Mutating a minibinder against a bacterial secreted protein

The target, a secreted protein from bacteria: MKRLILAALLFFPLASNATTFNCKAIQEGQIDSGSQKSSVETRLDVMDKSMKVSMGGKTWRLGFIGEKSIAKMYATPDGGIAVTYIDNGSDPVFVMRPTNNDGQSALYTLSLCSEI

The starting design, a helical minibinder of 89 residues: MEKVIRKLMNVYSEAKKQDNARLQTLTAAFFEDATDEKITEEKGERIVANLRKVVSGRASLETYDELIELGEGNEEAQQRAKALKKEAQ

Predicted starting complex, target first:
Amino acid sequence: MKRLILAALLFFPLASNATTFNCKAIQEGQIDSGSQKSSVETRLDVMDKSMKVSMGGKTWRLGFIGEKSIAKMYATPDGGIAVTYIDNGSDPVFVMRPTNNDGQSALYTLSLCSEI
Amino acid sequence: MEKVIRKLMNVYSEAKKQDNARLQTLTAAFFEDATDEKITEEKGERIVANLRKVVSGRASLETYDELIELGEGNEEAQQRAKALKKEAQ
Repeated sequence: MKRLILAALLFFPLASNATTFNCKAIQEGQIDSGSQKSSVETRLDVMDKSMKVSMGGKTWRLGFIGEKSIAKMYATPDGGIAVTYIDNGSDPVFVMRPTNNDGQSALYTLSLCSEI
Repeated sequence: MEKVIRKLMNVYSEAKKQDNARLQTLTAAFFEDATDEKITEEKGERIVANLRKVVSGRASLETYDELIELGEGNEEAQQRAKALKKEAQ
């Protein structure tokens, strides 16, 4: 009787103010005489101490690793992806550097971001 | 370094508005140098000055040559600056 009421109060979620963006990630890596920008839908859930990135069927959970000026930096512990974020309201800056299974990294810029 | 980072952010945002992915990506490569403290504030200001010429449509071939030089030690920045130079020719 009495413990159920107390347990419900203790399970009140720690609401974090995550800001969620849905963007298109553009890699300008294969620039040749027929060069094509590849784009892939990317979802980013940004929180003060963490970030969740979903792209191409993969999901990463990044921890905050530092700040330089207006840029906040997030990375996975193993370096599988790093993201630099600038809060610019409805026009955020995201610079992403995922590393593939072969240890090669690519630089992605994000465009067409909409806050959800 | 704060001034350089803010100026790079402004160039990045303008390149994005212009749908200039090549310039956006080059600016991002230099942005990484600035946030990792791999360049001096003086070198950063030179980078910004040249990127501003590109984004404002005032670049010459010399502008790209200087960006290639400023990209020393940053293969991605040099590759992107060379690609922009070829596109401008």

The site lay across target strands and their adjoining loops. Nonpolar target residues, including Ile70, Ala71, Ile86, Val93, Val95 and Leu107, met binder helices 1 and 2, with some help from helix 5. The target's Glu28, Lys68, Asp91 and Arg97 provided partners for salt bridges. All structures and binding effects described here were computed, not measured.

Each trial modified the parent sequence, meaning the best design up to that point. Residues belong to the binder unless identified as the target's.

1. My read on Glu2Met/Glu32Tyr was a predicted loss in affinity. Glu2 in helix 1 had rested against target Ser69, and Glu32 in helix 2 had formed a salt bridge with target Arg97. The variant could not be placed reliably, so its contacts were unknown. Neutral tyrosine cannot preserve that charge pair, a plausible cost, although Met2 may have shared the blame.

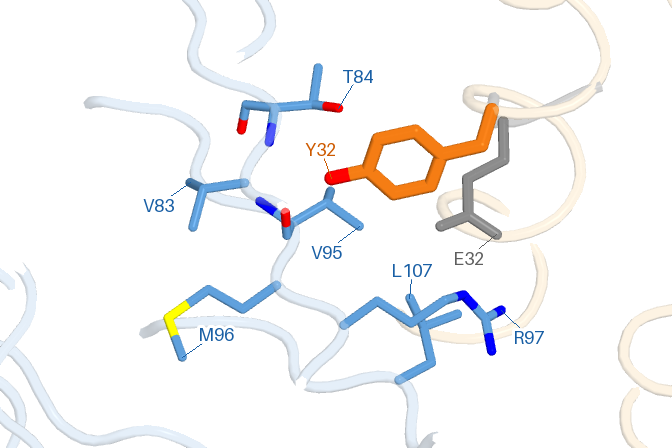
Glu32Tyr overlaid on the parent's pose near target Val95, Arg97 and Leu107, with the old side chain gray, the new one orange and target residues blue. In every panel, a dashed line is a polar contact in that particular model; the text counts only contacts that most of the models share.

2. Phe31Asn was expected to weaken binding greatly. From helix 2, Phe31 had packed against target Ala71, Thr84 and Ile86, and no dependable pose emerged without it. Asparagine is smaller and polar, so this single mutation suggested that the patch needed a substantial hydrophobic side chain to cover it.

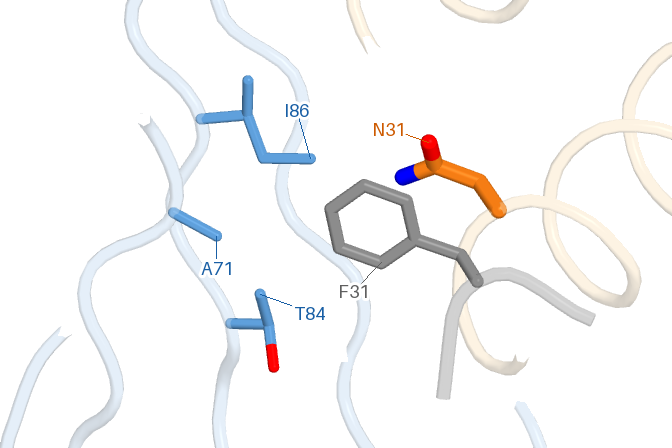
Phe31Asn beside target Ala71, Thr84 and Ile86.

3. What Arg6Ser/Lys16Ile did to modelled binding was weaken it sharply. In helix 1, Arg6 had leaned on target Ile70, while Lys16 had paired with target Asp91, hydrogen-bonded to the backbone of target Pro92 and touched target Ser111. The variant's placement was uncertain. Serine lacks arginine's reach and isoleucine lacks lysine's polar tip, so either could have hurt.

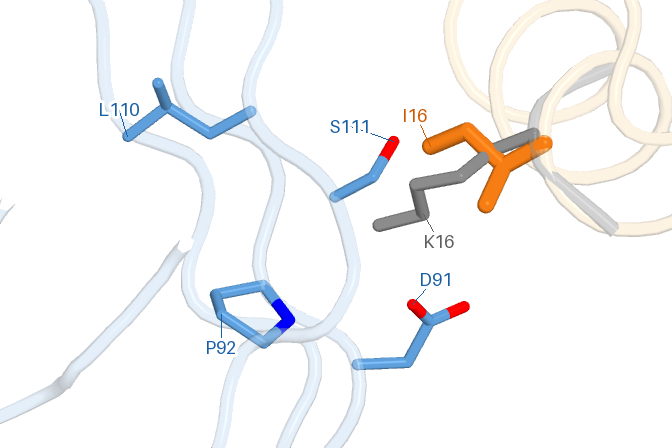
Lys16Ile overlaid on the parent's pose near target Asp91, Pro92 and Ser111.

4. The binder bearing Lys16Leu/Glu76Gln fell far below the parent sequence in predicted binding. Leucine could not supply Lys16's polar bonds, and glutamine removed the charge with which Glu76, lying against target Leu107 from helix 5, had engaged target Arg97. Losing charge pairs in separate parts of the site seemed a likely cause, but there was no trustworthy pose to inspect.

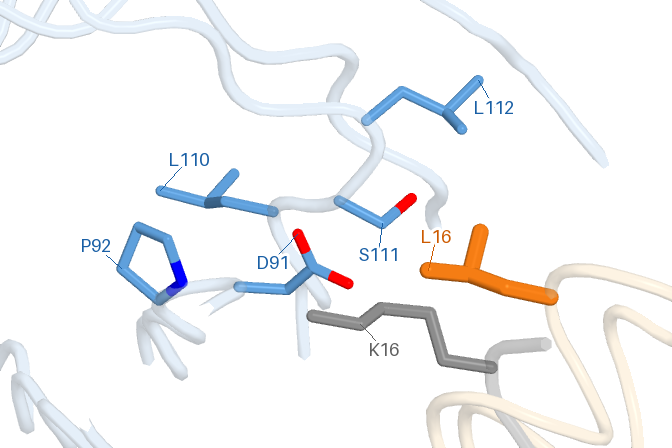
Lys16Leu beside target Asp91, Pro92 and Ser111.

5. Glu2Asn/Glu32Lys was flagged in the prediction as probably much looser than the parent sequence. Glu2's contact with target Ser69 was again at stake, and no convincing complex resulted. Lys32 would put a positive charge near target Arg97. Repulsion might explain a larger loss than in trial 1, though position 2 also differed.

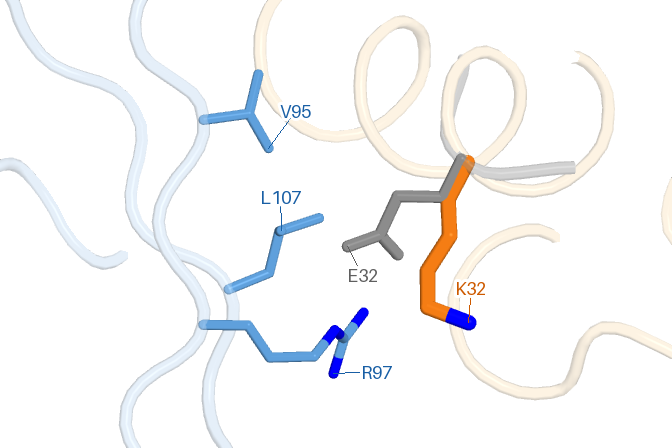
Glu32Lys overlaid on the parent's pose near target Val95, Arg97 and Leu107.

6. I read Arg22Tyr/Thr35Ser as a large loss in computed affinity. In helix 2, Arg22 had packed and formed a salt bridge with target Glu28, whereas Thr35 had only grazed target Lys68, Ala71 and Met73. The new contacts could not be resolved. Removing arginine's charge was the more obvious suspect, but neither mutation was tested alone.

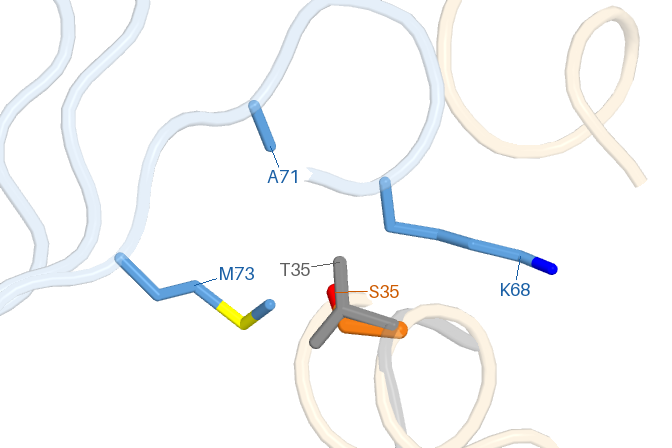
Thr35Ser overlaid on the parent's pose near target Lys68, Ala71 and Met73.

7. Gln24Glu/Arg80Gln was expected to weaken binding severely. Gln24 in helix 2 had lain against target Thr109, and Arg80 in helix 5 had paired with target Glu28. The variant had no reliable pose. It may have suffered from losing that pair, from burying a new carboxylate without a partner, or from both.

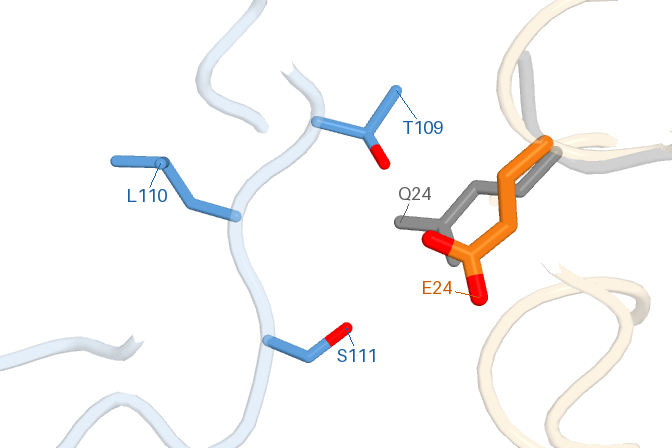
Gln24Glu overlaid on the parent's pose near target Thr109, Leu110 and Ser111.

8. The predicted effect of Lys16Tyr was to weaken binding greatly. Here position 16 changed alone, and that sufficed to leave the binder's placement uncertain. Tyrosine could not replace the salt bridge to target Asp91, and its ring may have fitted poorly near target Pro92 and Ser111. The starting design remained the parent sequence.

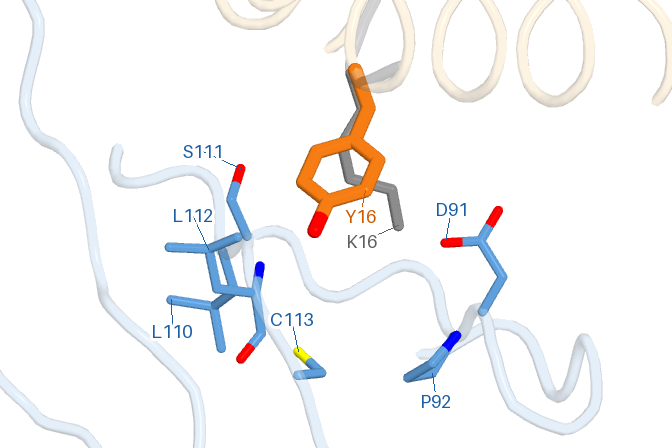
Lys16Tyr overlaid on the parent's pose near target Asp91, Pro92, Ser111 and Leu112.

9. The binder bearing Ser13Lys/Glu37Asp outperformed the parent sequence in predicted binding, and both mutations were carried forward. In helix 1, Ser13 had brushed target Asn88 and Asp91, and Lys13 similarly brushed target Asn88 and Val93. The shorter Asp37, in a loop, kept Glu37's salt bridge to target Lys68 but not its packing. Tyr12 also lost its hydrogen bond to the backbone of target Phe94. These contacts did not explain the gain.

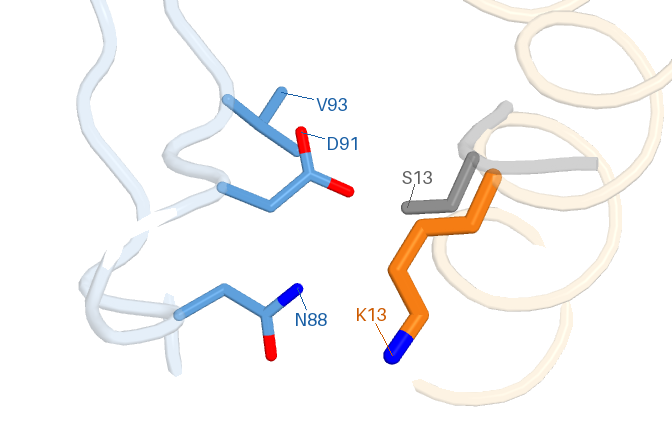
Ser13Lys beside target Asn88, Asp91 and Val93.

10. Ala21Asp/Ala83Lys was flagged as probably looser than the parent sequence when modelled. Ala21 in helix 2 had skimmed target Glu28 and Lys37, whereas Asp21 hydrogen-bonded to target Gln27 and met target Ser35. In helix 5, Ala83's packing against target Ile31 dwindled to a glancing contact with Lys83. A new hydrogen bond need not pay for lost packing or for stripping water from a charge, and perhaps it did not here.

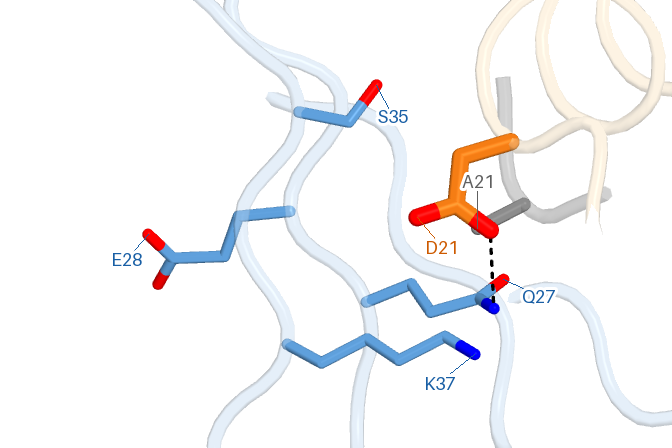
Ala21Asp beside target Gln27, Glu28, Ser35 and Lys37.

11. My read on Lys16His was a loss in predicted affinity. Histidine kept the packing against target Ser111 but gave up the salt bridge to target Asp91. Lys13 took over that pairing, and Tyr12 regained its bond to the backbone of target Phe94. This compensation may have made the loss milder than with earlier replacements of Lys16, when Lys13 was absent.

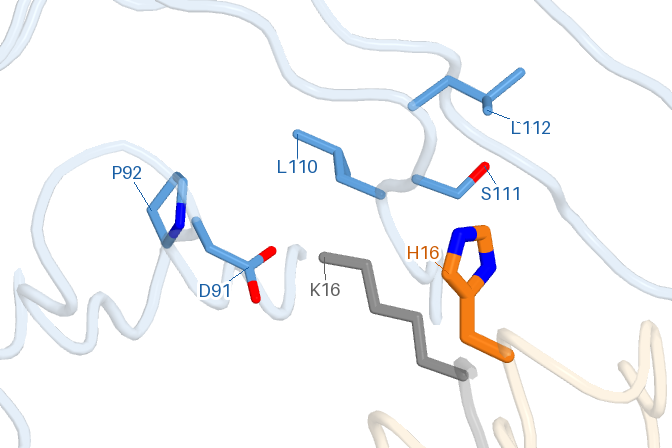
Lys16His beside target Asp91, Pro92 and Ser111.

12. Gln24Ser was expected to improve binding, and it joined the parent sequence. Serine gave up glutamine's packing against target Thr109 and scarcely reached target Gln27. Lys16, however, now hydrogen-bonded to both of those target residues, leaving target Asp91 to Lys13, while Glu76 lost its packing against target Leu107. The smaller side chain probably helped indirectly, by making room for its neighbours to rearrange.

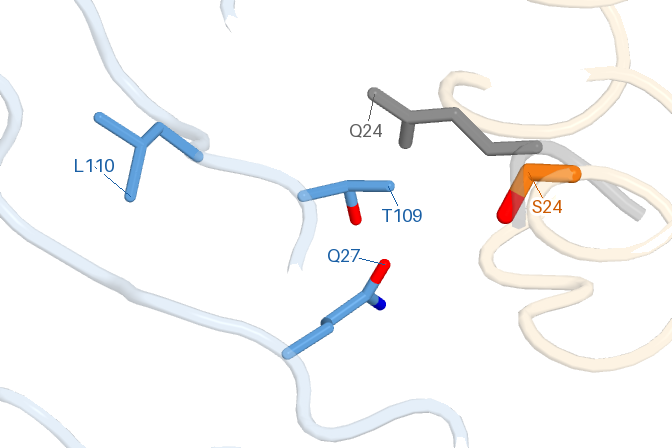
Gln24Ser beside target Gln27, Thr109 and Leu110.

13. What Asp19Gln/Ala83Trp did to computed binding was weaken it. Loop residue Asp19 had hydrogen-bonded to target Gln27 and paired with target Lys37, but Gln19 found no lasting partner. Ala83 had only grazed target Ile31 in this parent, and the much larger Trp83 merely grazed target Ile31, Asp32 and Gly34. Met9 gained packing against target Asn88, while Thr25 and Thr35 lost theirs against target Gly29 and Lys68, respectively. The added bulk apparently did not offset the losses.

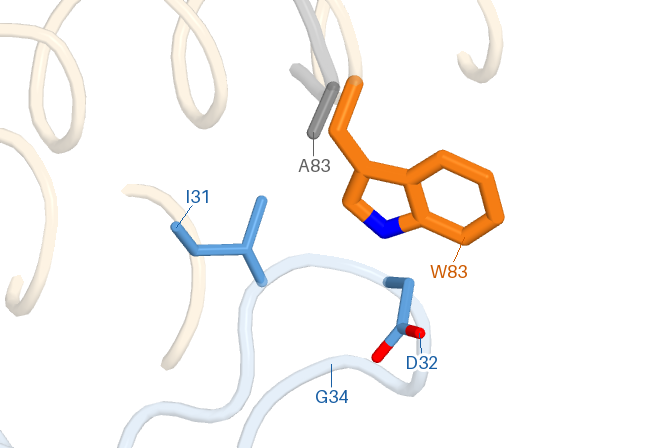
Ala83Trp beside target Ile31, Asp32 and Gly34.

14. The binder bearing Ser24Met/Glu76Lys was predicted to underperform the parent sequence by a wide margin. Ser24 had only lightly touched target Gln27, while Glu76 had formed a salt bridge with target Arg97. No credible pose was obtained. Methionine may have refilled the space that serine had opened, and lysine may have repelled the arginine.

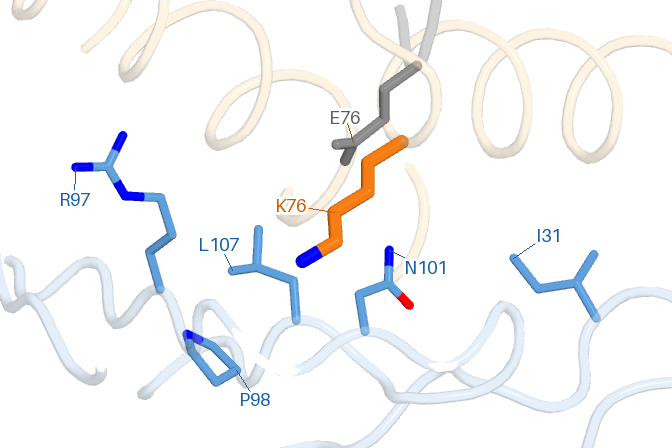
Glu76Lys beside target Arg97 and Leu107.

15. Lys16His/Thr35Ile was flagged in the prediction as probably tighter than the parent sequence, and both mutations were kept. The binder shifted on the target. Lys16 had hydrogen-bonded to target Gln27, Thr109 and Ser111, whereas His16 nestled among target Ile26, Thr109, Leu110, Ser111 and Leu112. It hydrogen-bonded to the side chain and backbone of target Thr109 and, through its own backbone, to target Lys24. Thr35 had rested on target Lys68 and Met73, and Ile35 now met target Lys68, Ala71 and Ile86.

Along helix 1, Glu2 moved from target Ser69 to target Ile70, Arg6 and Met9 engaged target Asn88, and Met1 and Ile5 lost their packing against target Lys68. Since Lys16His alone had been unfavorable in trial 11, context evidently mattered. Ser24 or the more hydrophobic Ile35 may have allowed a pose that suited histidine, or Ile35 may have supplied the gain itself.

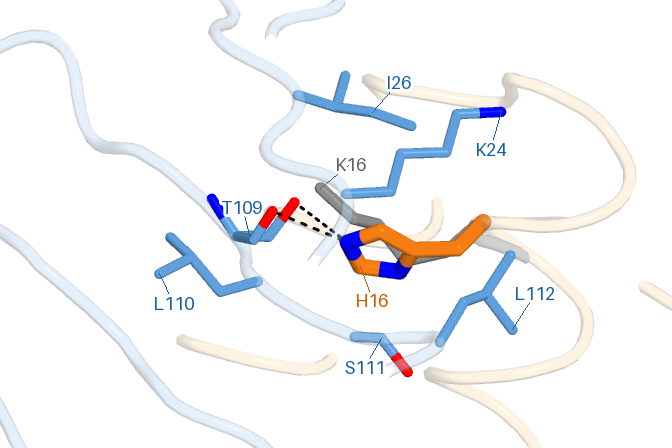
Lys16His with the old binder overlaid on the new pose, near target Lys24, Ile26, Thr109, Leu110, Ser111 and Leu112.

16. I read Ala29Leu/Ile68Met as a gain in modelled affinity, and the pair was carried forward. Ala29 in helix 2 had made no stable contact, but Leu29 reached target Leu107. Position 68, in helix 4, had no persistent contact before or after. Ile5, Ala21 and Arg80 gained packing against target Ile86, Ile26 and Glu28, respectively, while Thr25 lost a hydrogen bond to target Glu28. The new hydrophobic contact was an attractive explanation, though an effect of Met68 on the binder's fold could not be excluded.

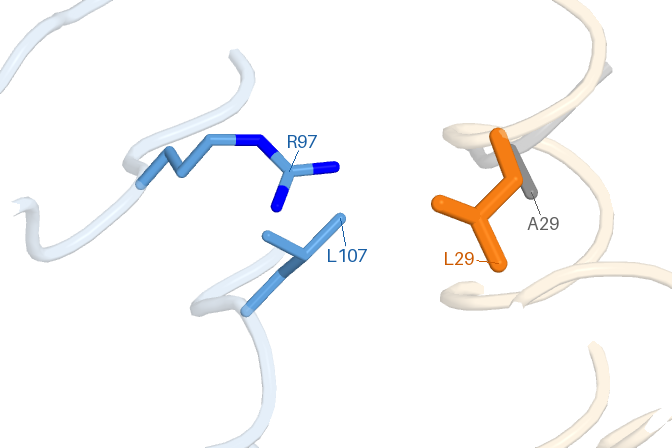
Ala29Leu beside target Arg97 and Leu107.

17. Glu32Val/Arg80Leu was expected to weaken binding greatly. Glu32 had paired with target Arg97, while Arg80 had paired with target Glu28 and packed against both it and target Ile31. The variant could not be positioned with confidence. Neither nonpolar replacement can form a salt bridge, so both target charges were probably left less well satisfied.

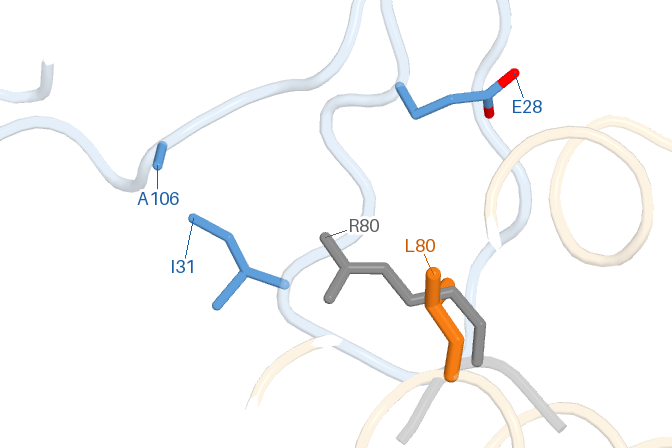
Arg80Leu beside target Glu28, Ile31 and Ala106.

The best design overall came from trial 16: MEKVIRKLMNVYKEAHKQDNARLSTLTALFFEDAIDDKITEEKGERIVANLRKVVSGRASLETYDELMELGEGNEEAQQRAKALKKEAQ

It carried Ser13Lys/Lys16His/Gln24Ser/Ala29Leu/Thr35Ile/Glu37Asp/Ile68Met. Its predicted binding was far better than that of the starting design, and its interface was modelled with confidence.

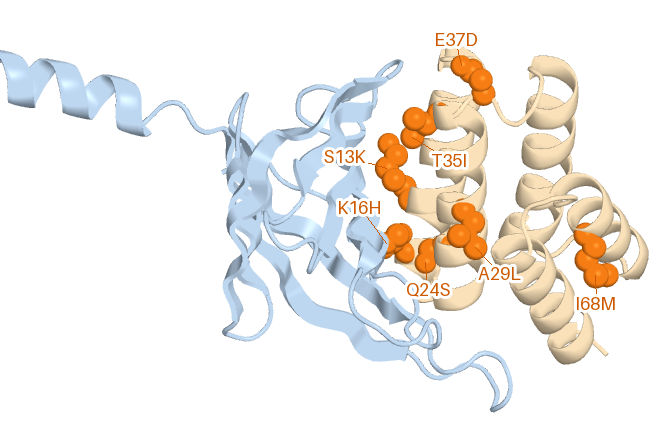
The whole final complex, with the target pale blue, the binder pale orange and side chains that differ from the start as orange spheres.

Against this target, the predictions favored a hydrophobic centre on helices 1 and 2. Phe31, against target Ile86 and Val93, had the clearest support, since a small polar replacement was very costly by itself. Ile5, Met9, Tyr12 and Ala28 also packed there but were never varied. Leu29 and Ile35 extended the nonpolar surface to target Leu107 and Ala71, although each arrived alongside another mutation.

Around that centre, the predictions favored complementary charges: acids at 32 and 76 for target Arg97, arginines at 22 and 80 for target Glu28, lysine at 13 for target Asp91, and aspartates at 19 and 37 for target Lys24 and Lys68, respectively. They preferred a small serine at 24 and a hydrogen-bonding residue at 16, where histidine came out ahead only in the company of Ser24 and Ile35. They argued against isoleucine, leucine or tyrosine at 16, at least in the starting background, and gave no support to enlarging Ala83. Most consistently, though always through paired mutations, they disfavored neutralizing or reversing the charges that faced target Glu28 and Arg97.